# Reshaping a nanobody against a ubiquitin-like domain

A phenylalanine sat in the middle of the site, on a strand flanked by acidic side chains and lying beside the leucines of a helix. It belonged to the target, a ubiquitin-like domain-containing protein from Eubacteriales.

Target sequence: MILVEVQVPVLNRRYDFELDEESLVADLTELVAELIREKEELTGKTEKHCFYVLEQERILREDETLEQQGVRNGNILYLI

Starting nanobody: EVQLVESGGGLVQAGGSLRLSCVASGISSPIIKLAWYRQPPGNERDWVATIDNKTKIYADSVKGRFTVSRDNAKNTLYLQMNSLEPEDTATYYCWDNDRKIWGQGTLVTVSS

Co-folded model of the target and the binder:
Amino acid sequence: MILVEVQVPVLNRRYDFELDEESLVADLTELVAELIREKEELTGKTEKHCFYVLEQERILREDETLEQQGVRNGNILYLI
Amino acid sequence: EVQLVESGGGLVQAGGSLRLSCVASGISSPIIKLAWYRQPPGNERDWVATIDNKTKIYADSVKGRFTVSRDNAKNTLYLQMNSLEPEDTATYYCWDNDRKIWGQGTLVTVSS
């Protein structure tokens, strides 16, 4: 488990998440987006999202884990 | 019949800590998504934290102070509350998202 800050620019919101760094990014993106929409009581269809890691200045590959891509505690992820 | 029972609430001084429990009974399969909500006196119920499998998410207002956890063997959801402030005073509710059921609530009062 790692603690990251997820920032959602379109909502101008940020959230603290504890994520399983051994999970695939594709699964985490979907889960995180769903949880944020649920708690914000947003309606409509969820579009596909990506994680951009501020400290690495890149978009994460969906077919690898957070751990495989070097994401660590305290990193900031942009959900775009 | 599935039931959620919260406990661990009480009176605590600002800066103190409490650990809330939510025991789920009457279930035959694991509860995947559980949450804590709180209702301050005279206000609407606000989301506090959610655990979905291993993923945890927290409201910004409790950032770094509250920790949610789960013991699957006991079907119990926990909320560890540290560095409590008077603004944390509320009735805290457990929510089972899969079954859409609430617990009865446990009152937390934080005095200054």

All structures and outcomes here were computed, and none was measured in an experiment.

That phenylalanine, F17, met the binder's CDR2, whose backbone was hydrogen-bonded to the target strand at D16 and E18. Each variant carried one or more swaps in the binder and was compared with its parent, the best design up to that point.

## 1. I57T

With I57T, predicted affinity diminished versus the parent. Binder I57 had rested against target Y15 and F17, and the variant could not be placed reliably. Threonine is smaller and more polar, so it probably covered those rings poorly. The starting design remained the parent.

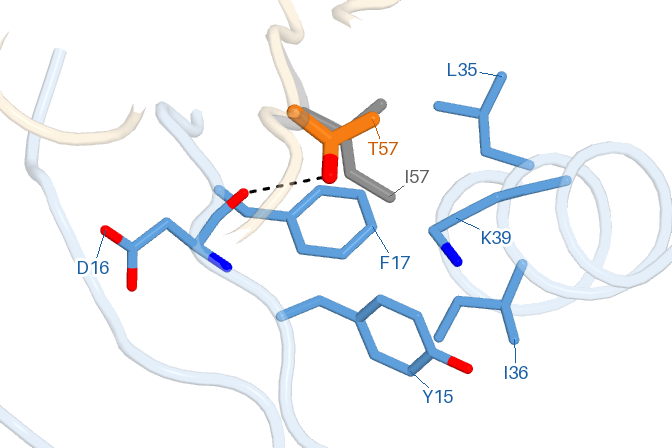
I57T near target Y15 and F17, with the old side chain gray, the new one orange and target residues blue. Here and below, any dashes link polar atoms that lie close in one sampled model; only those that persist from model to model count as bonds in the text.

## 2. T50S/K56D/Y58W/N97Q

T50S/K56D/Y58W/N97Q was unfavorable for modelled binding and was dropped. In the parent, K56 had formed a salt bridge with target E18, Y58 and N97 had hydrogen-bonded to target E18 and E38 respectively, and T50 had grazed target L35. No dependable pose emerged. Aspartate facing E18 may have been repelled, though no swap was isolated.

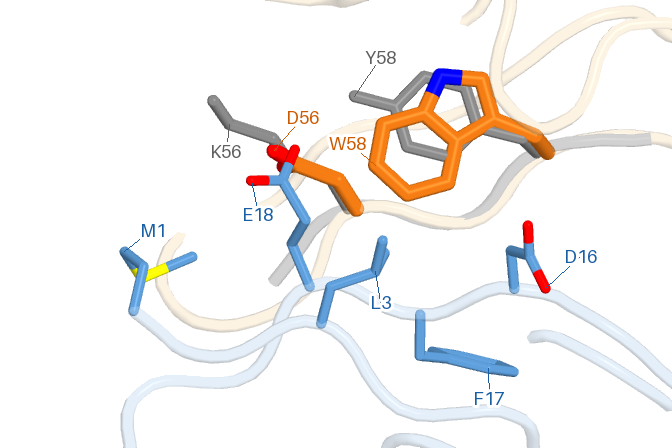
K56D and Y58W laid onto the parent's pose, near target D16, F17 and E18.

## 3. Y58F/N97S

When Y58F/N97S was made, predicted binding stayed about level. The pose changed, however: binder F58 touched target M1, and its backbone bonded to target E18 instead of D16. The shorter S97 lost the hydrogen bond to target E38. The new arrangement apparently offered no net advantage, and the parent stayed.

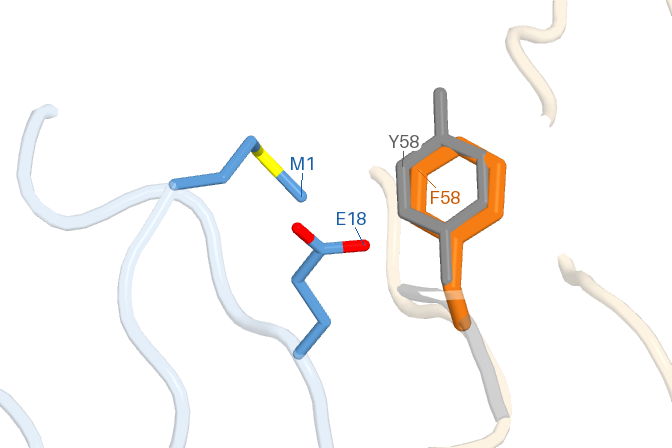
Y58F near target M1 and E18, with the old binder laid onto the new pose.

## 4. K33F/K54L

Computed affinity diminished with K33F/K54L, which was discarded. The lysines had formed salt bridges with target E38 and D20, respectively. Hydrophobic replacements cannot pair with carboxylates, which may be why no convincing complex formed.

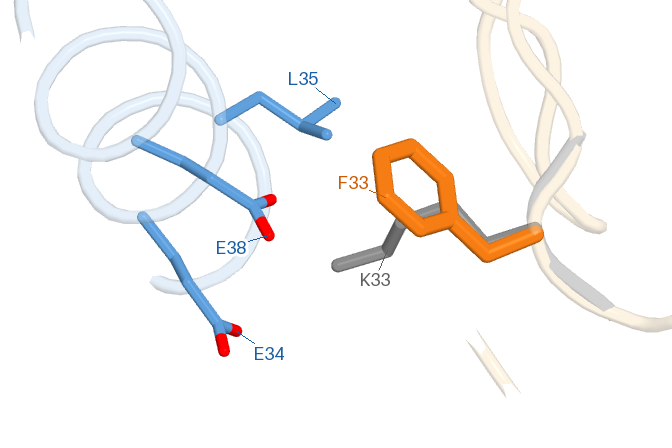
K33F laid onto the parent's pose, near target E34, L35 and E38.

## 5. K54F/Y58F

K54F/Y58F was predicted to be unfavorable and was not kept. It removed the charge that had paired with target D20 and the hydroxyl able to bond to target E18. Those losses offered a plausible explanation, but the pose was too uncertain to confirm it.

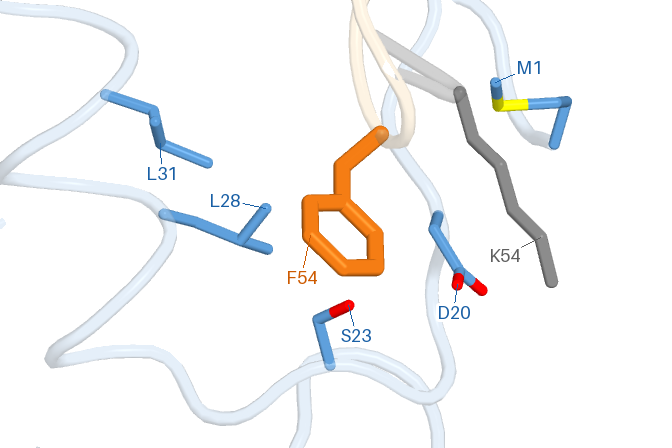
K54F near target M1, D20, S23, L28 and L31.

## 6. D52L/Y58H

When D52L/Y58H was introduced, expected binding went down, so the parent stood. Binder D52 had lain against target L31 and L35, and Y58 against target D16. Leucine might seem a natural partner for other leucines, but without a trustworthy pose or a separate test, its effect could not be told from that of histidine.

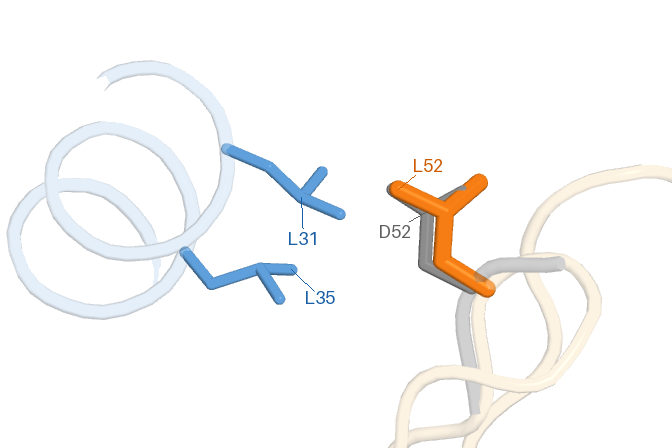
D52L laid onto the parent's pose, beside target L31 and L35.

## 7. D52E/K54T/K56R/I57Y

With D52E/K54T/K56R/I57Y, predicted affinity fell below the parent's, and the swaps were set aside. Positions 52 and 56 kept their charges but grew, position 54 lost its charge opposite target D20, and position 57, beside target Y15 and F17, gained a hydroxyl-bearing ring. The placement was unresolved, leaving the cause open.

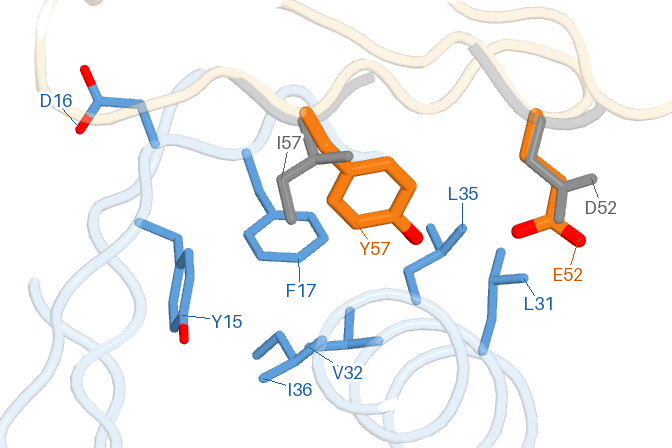
I57Y and D52E laid onto the parent's pose, near target Y15, F17, L31 and L35.

## 8. I57F

I57F was favorable for modelled binding and became the parent. Phenylalanine kept isoleucine's contacts with target Y15 and F17 while reaching L35 and K39 on the target helix. Elsewhere, binder W47 met target Y15 and binder N97 settled against target E38, although binder D98 also came near that like charge.

A large nonpolar ring appeared to span the gap between strand and helix, which threonine could not. The similar tyrosine in variant 7 may have been undone by its hydroxyl or by the accompanying swaps.

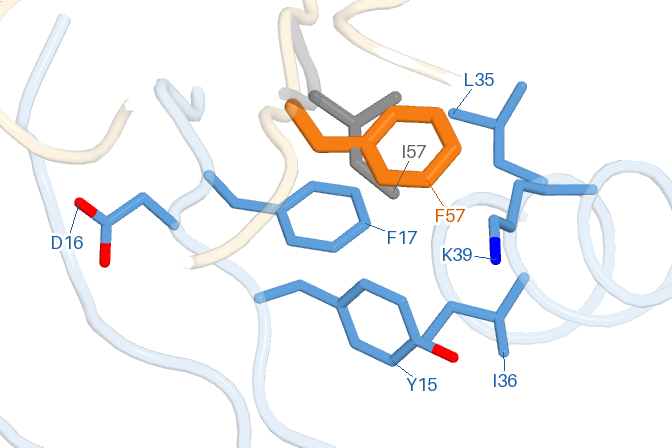
I57F among target Y15, F17, L35 and K39.

## 9. K33R/N53P/K54M/T55L

When K33R/N53P/K54M/T55L was made, predicted binding went up, and the whole set was carried forward. In this parent K54 had contacted only target M1. M54 instead lay along target S23, D27, L28 and L31, with a backbone hydrogen bond to D20. L55 retained threonine's contacts with target F17 and L31 and added L19 and L35.

R33 paired with target E34 rather than E38 and leaned on L35, while P53 only skimmed the target. Some contacts lapsed, including the backbone bond from binder Y58 to target D16. Fuller burial of the target's leucines probably helped, but the credit belonged to the group.

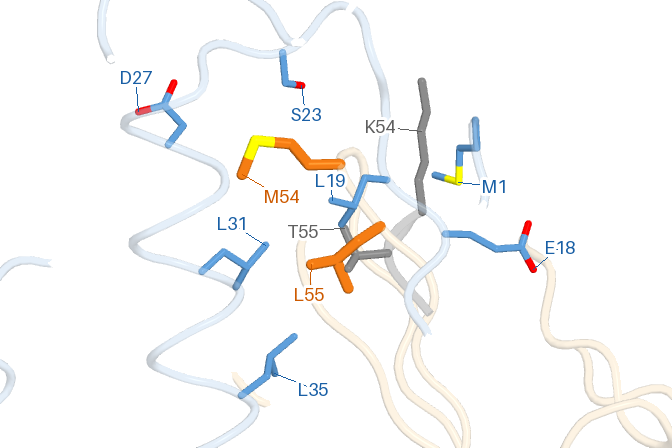
T55L and K54M near target L19, S23, D27, L31 and L35.

## 10. M54V

With M54V, computed affinity diminished sharply, so methionine stayed. Valine preserved the backbone bond to target D20 and the contact with L28, but no longer reached S23, D27 or L31. Binder D52 and L55 also lost target L31, and R33 lost its salt bridge to target E34. This lone swap suggested that methionine's reach supported the neighboring contacts too.

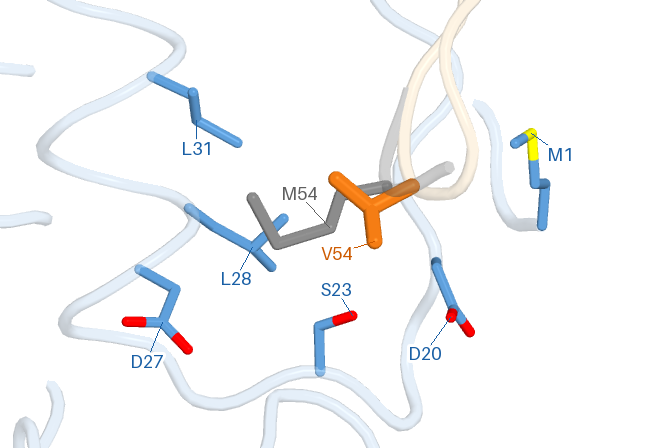
M54V near target D20, S23, D27, L28 and L31.

## 11. T50P/L55F

T50P/L55F was strongly unfavorable in the prediction and was rejected. T50 had made no lasting target contact, whereas L55 had nestled among target F17, L19, L31 and L35. The variant found no credible pose. Proline may have disturbed the binder's strand, or phenylalanine may have fitted that hollow poorly.

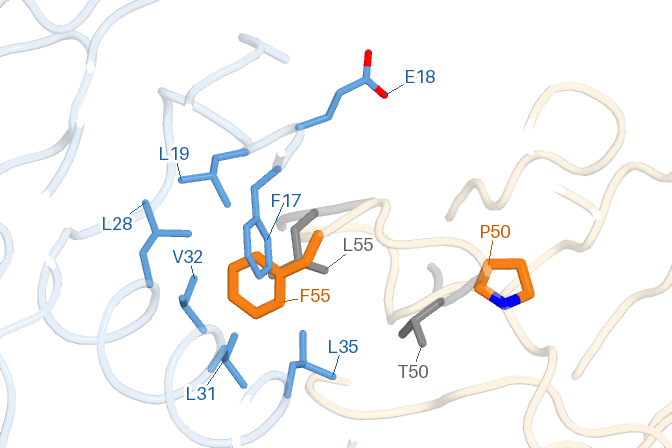
L55F and T50P, with target F17, L19, L31 and L35.

## 12. I32K/M54L/K56I/F57T

When I32K/M54L/K56I/F57T was introduced, modelled binding dropped steeply, and the parent was retained. Binder I32 had no stable target partner, but M54 and F57 had both reached the helix, and K56 had lain against target M1 and E18. Losing the ring at 57 was a likely cost, although combined swaps and an uncertain pose prevented a firm assignment.

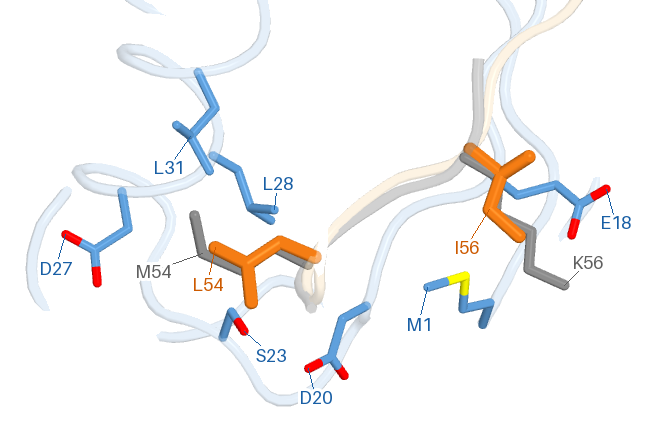
M54L and K56I near target M1, E18, D20 and L28.

## 13. S28T/I31L

With S28T/I31L, predicted affinity improved greatly, making this variant the parent. Neither CDR1 position held a steady target contact before or after, and binder W47 lost its contact with target K39. The contacts did not explain the gain; an effect on loop shape was one possibility.

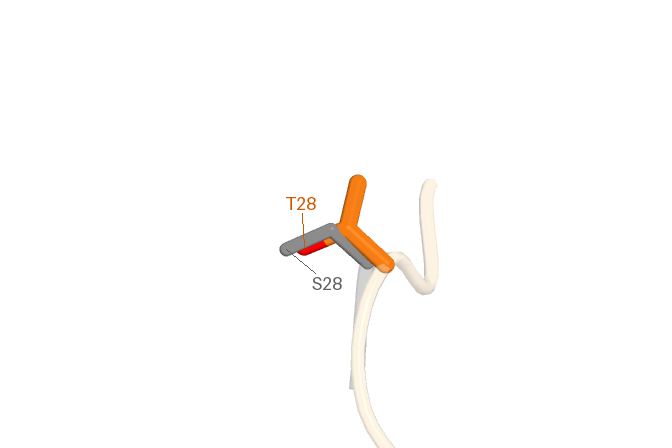
S28T, with no target residue close enough to be drawn.

## 14. L55F/F57L

L55F/F57L was highly unfavorable for computed binding and was dropped. F55 still touched target F17, L31 and L35 but lost L19, while L57 kept only target F17. Binder R33 lost target L35 and the salt bridges it had by then formed with both E34 and E38, and a new hydrogen bond from Y58 to target E18 did not compensate. Composition was unchanged, so the location of the ring evidently mattered.

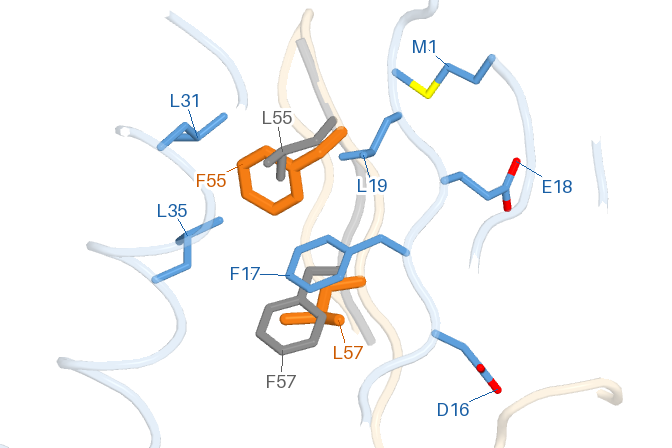
L55F and F57L near target F17, L19, L31 and L35.

## 15. R33E/D52S/F57M/Y58F

When R33E/D52S/F57M/Y58F was made, expected binding went far down, and the parent stood. E33 replaced arginine's salt bridges with a negative charge close to target E38. S52 merely brushed target L31, and M57 kept the ring's contacts except target L35. F58 and K56 engaged target E18 more closely, and W47 regained target K39. Charge reversal was a plausible main cost, though it was not tested alone.

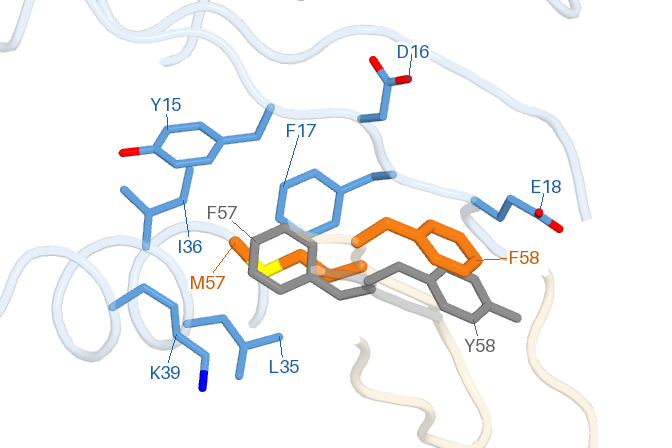
F57M and Y58F near target Y15, F17, E18 and K39.

## 16. I32K/N97H

With I32K/N97H, predicted affinity improved over the parent, and both swaps were kept. Binder position 32 still had no persistent target contact, while H97 lightly approached target E34 and E38, which N97 had no longer held. Such faint contacts explained little. I32K had also appeared in variant 12, a reminder that a losing combination does not rule out each of its members.

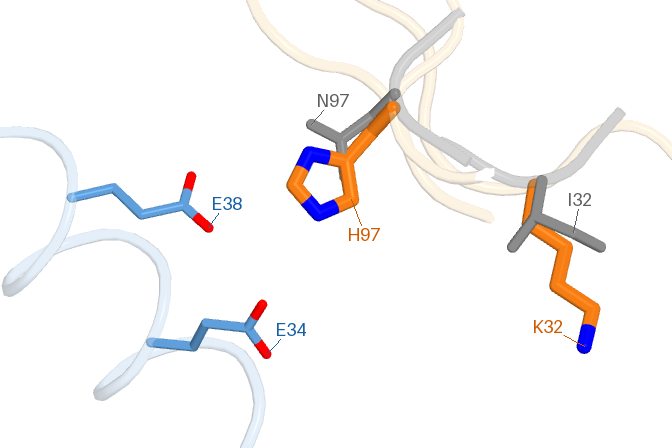
N97H and I32K, with target E34 and E38.

## What this target wants

Variant 16 was the best design overall, with far better predicted binding than the start. It carried S28T/I31L/I32K/K33R/N53P/K54M/T55L/I57F/N97H.

Final nanobody: EVQLVESGGGLVQAGGSLRLSCVASGITSPLKRLAWYRQPPGNERDWVATIDPMLKFYADSVKGRFTVSRDNAKNTLYLQMNSLEPEDTATYYCWDHDRKIWGQGTLVTVSS

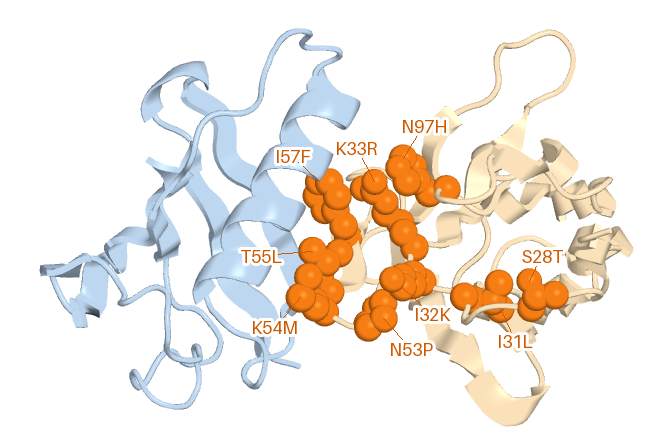
The final complex, with the target pale blue, the binder pale orange and side chains that differ from the start as orange spheres.

The predictions favored a closely fitted hydrophobic CDR2: long, flexible methionine at 54 along target L28 and L31, leucine at 55 reaching target L19, and phenylalanine at 57 bridging target Y15 and F17 to the helix. Backbone bonds from binder 54 and 56 held target D20 and E18, while D52 rested on target L31. Around this core, positive side chains suited the acidic rim, with R33 facing target E34 and E38, and K63 facing target D16. The CDR1 pair T28 and L31 also helped, without steady contact.

The predictions argued against small side chains at 54 or 57 and against moving the ring from 57 to 55. On the weaker evidence of combined swaps, they also discouraged proline at 50 and negative charge at 33 or 56, opposite the target's glutamates.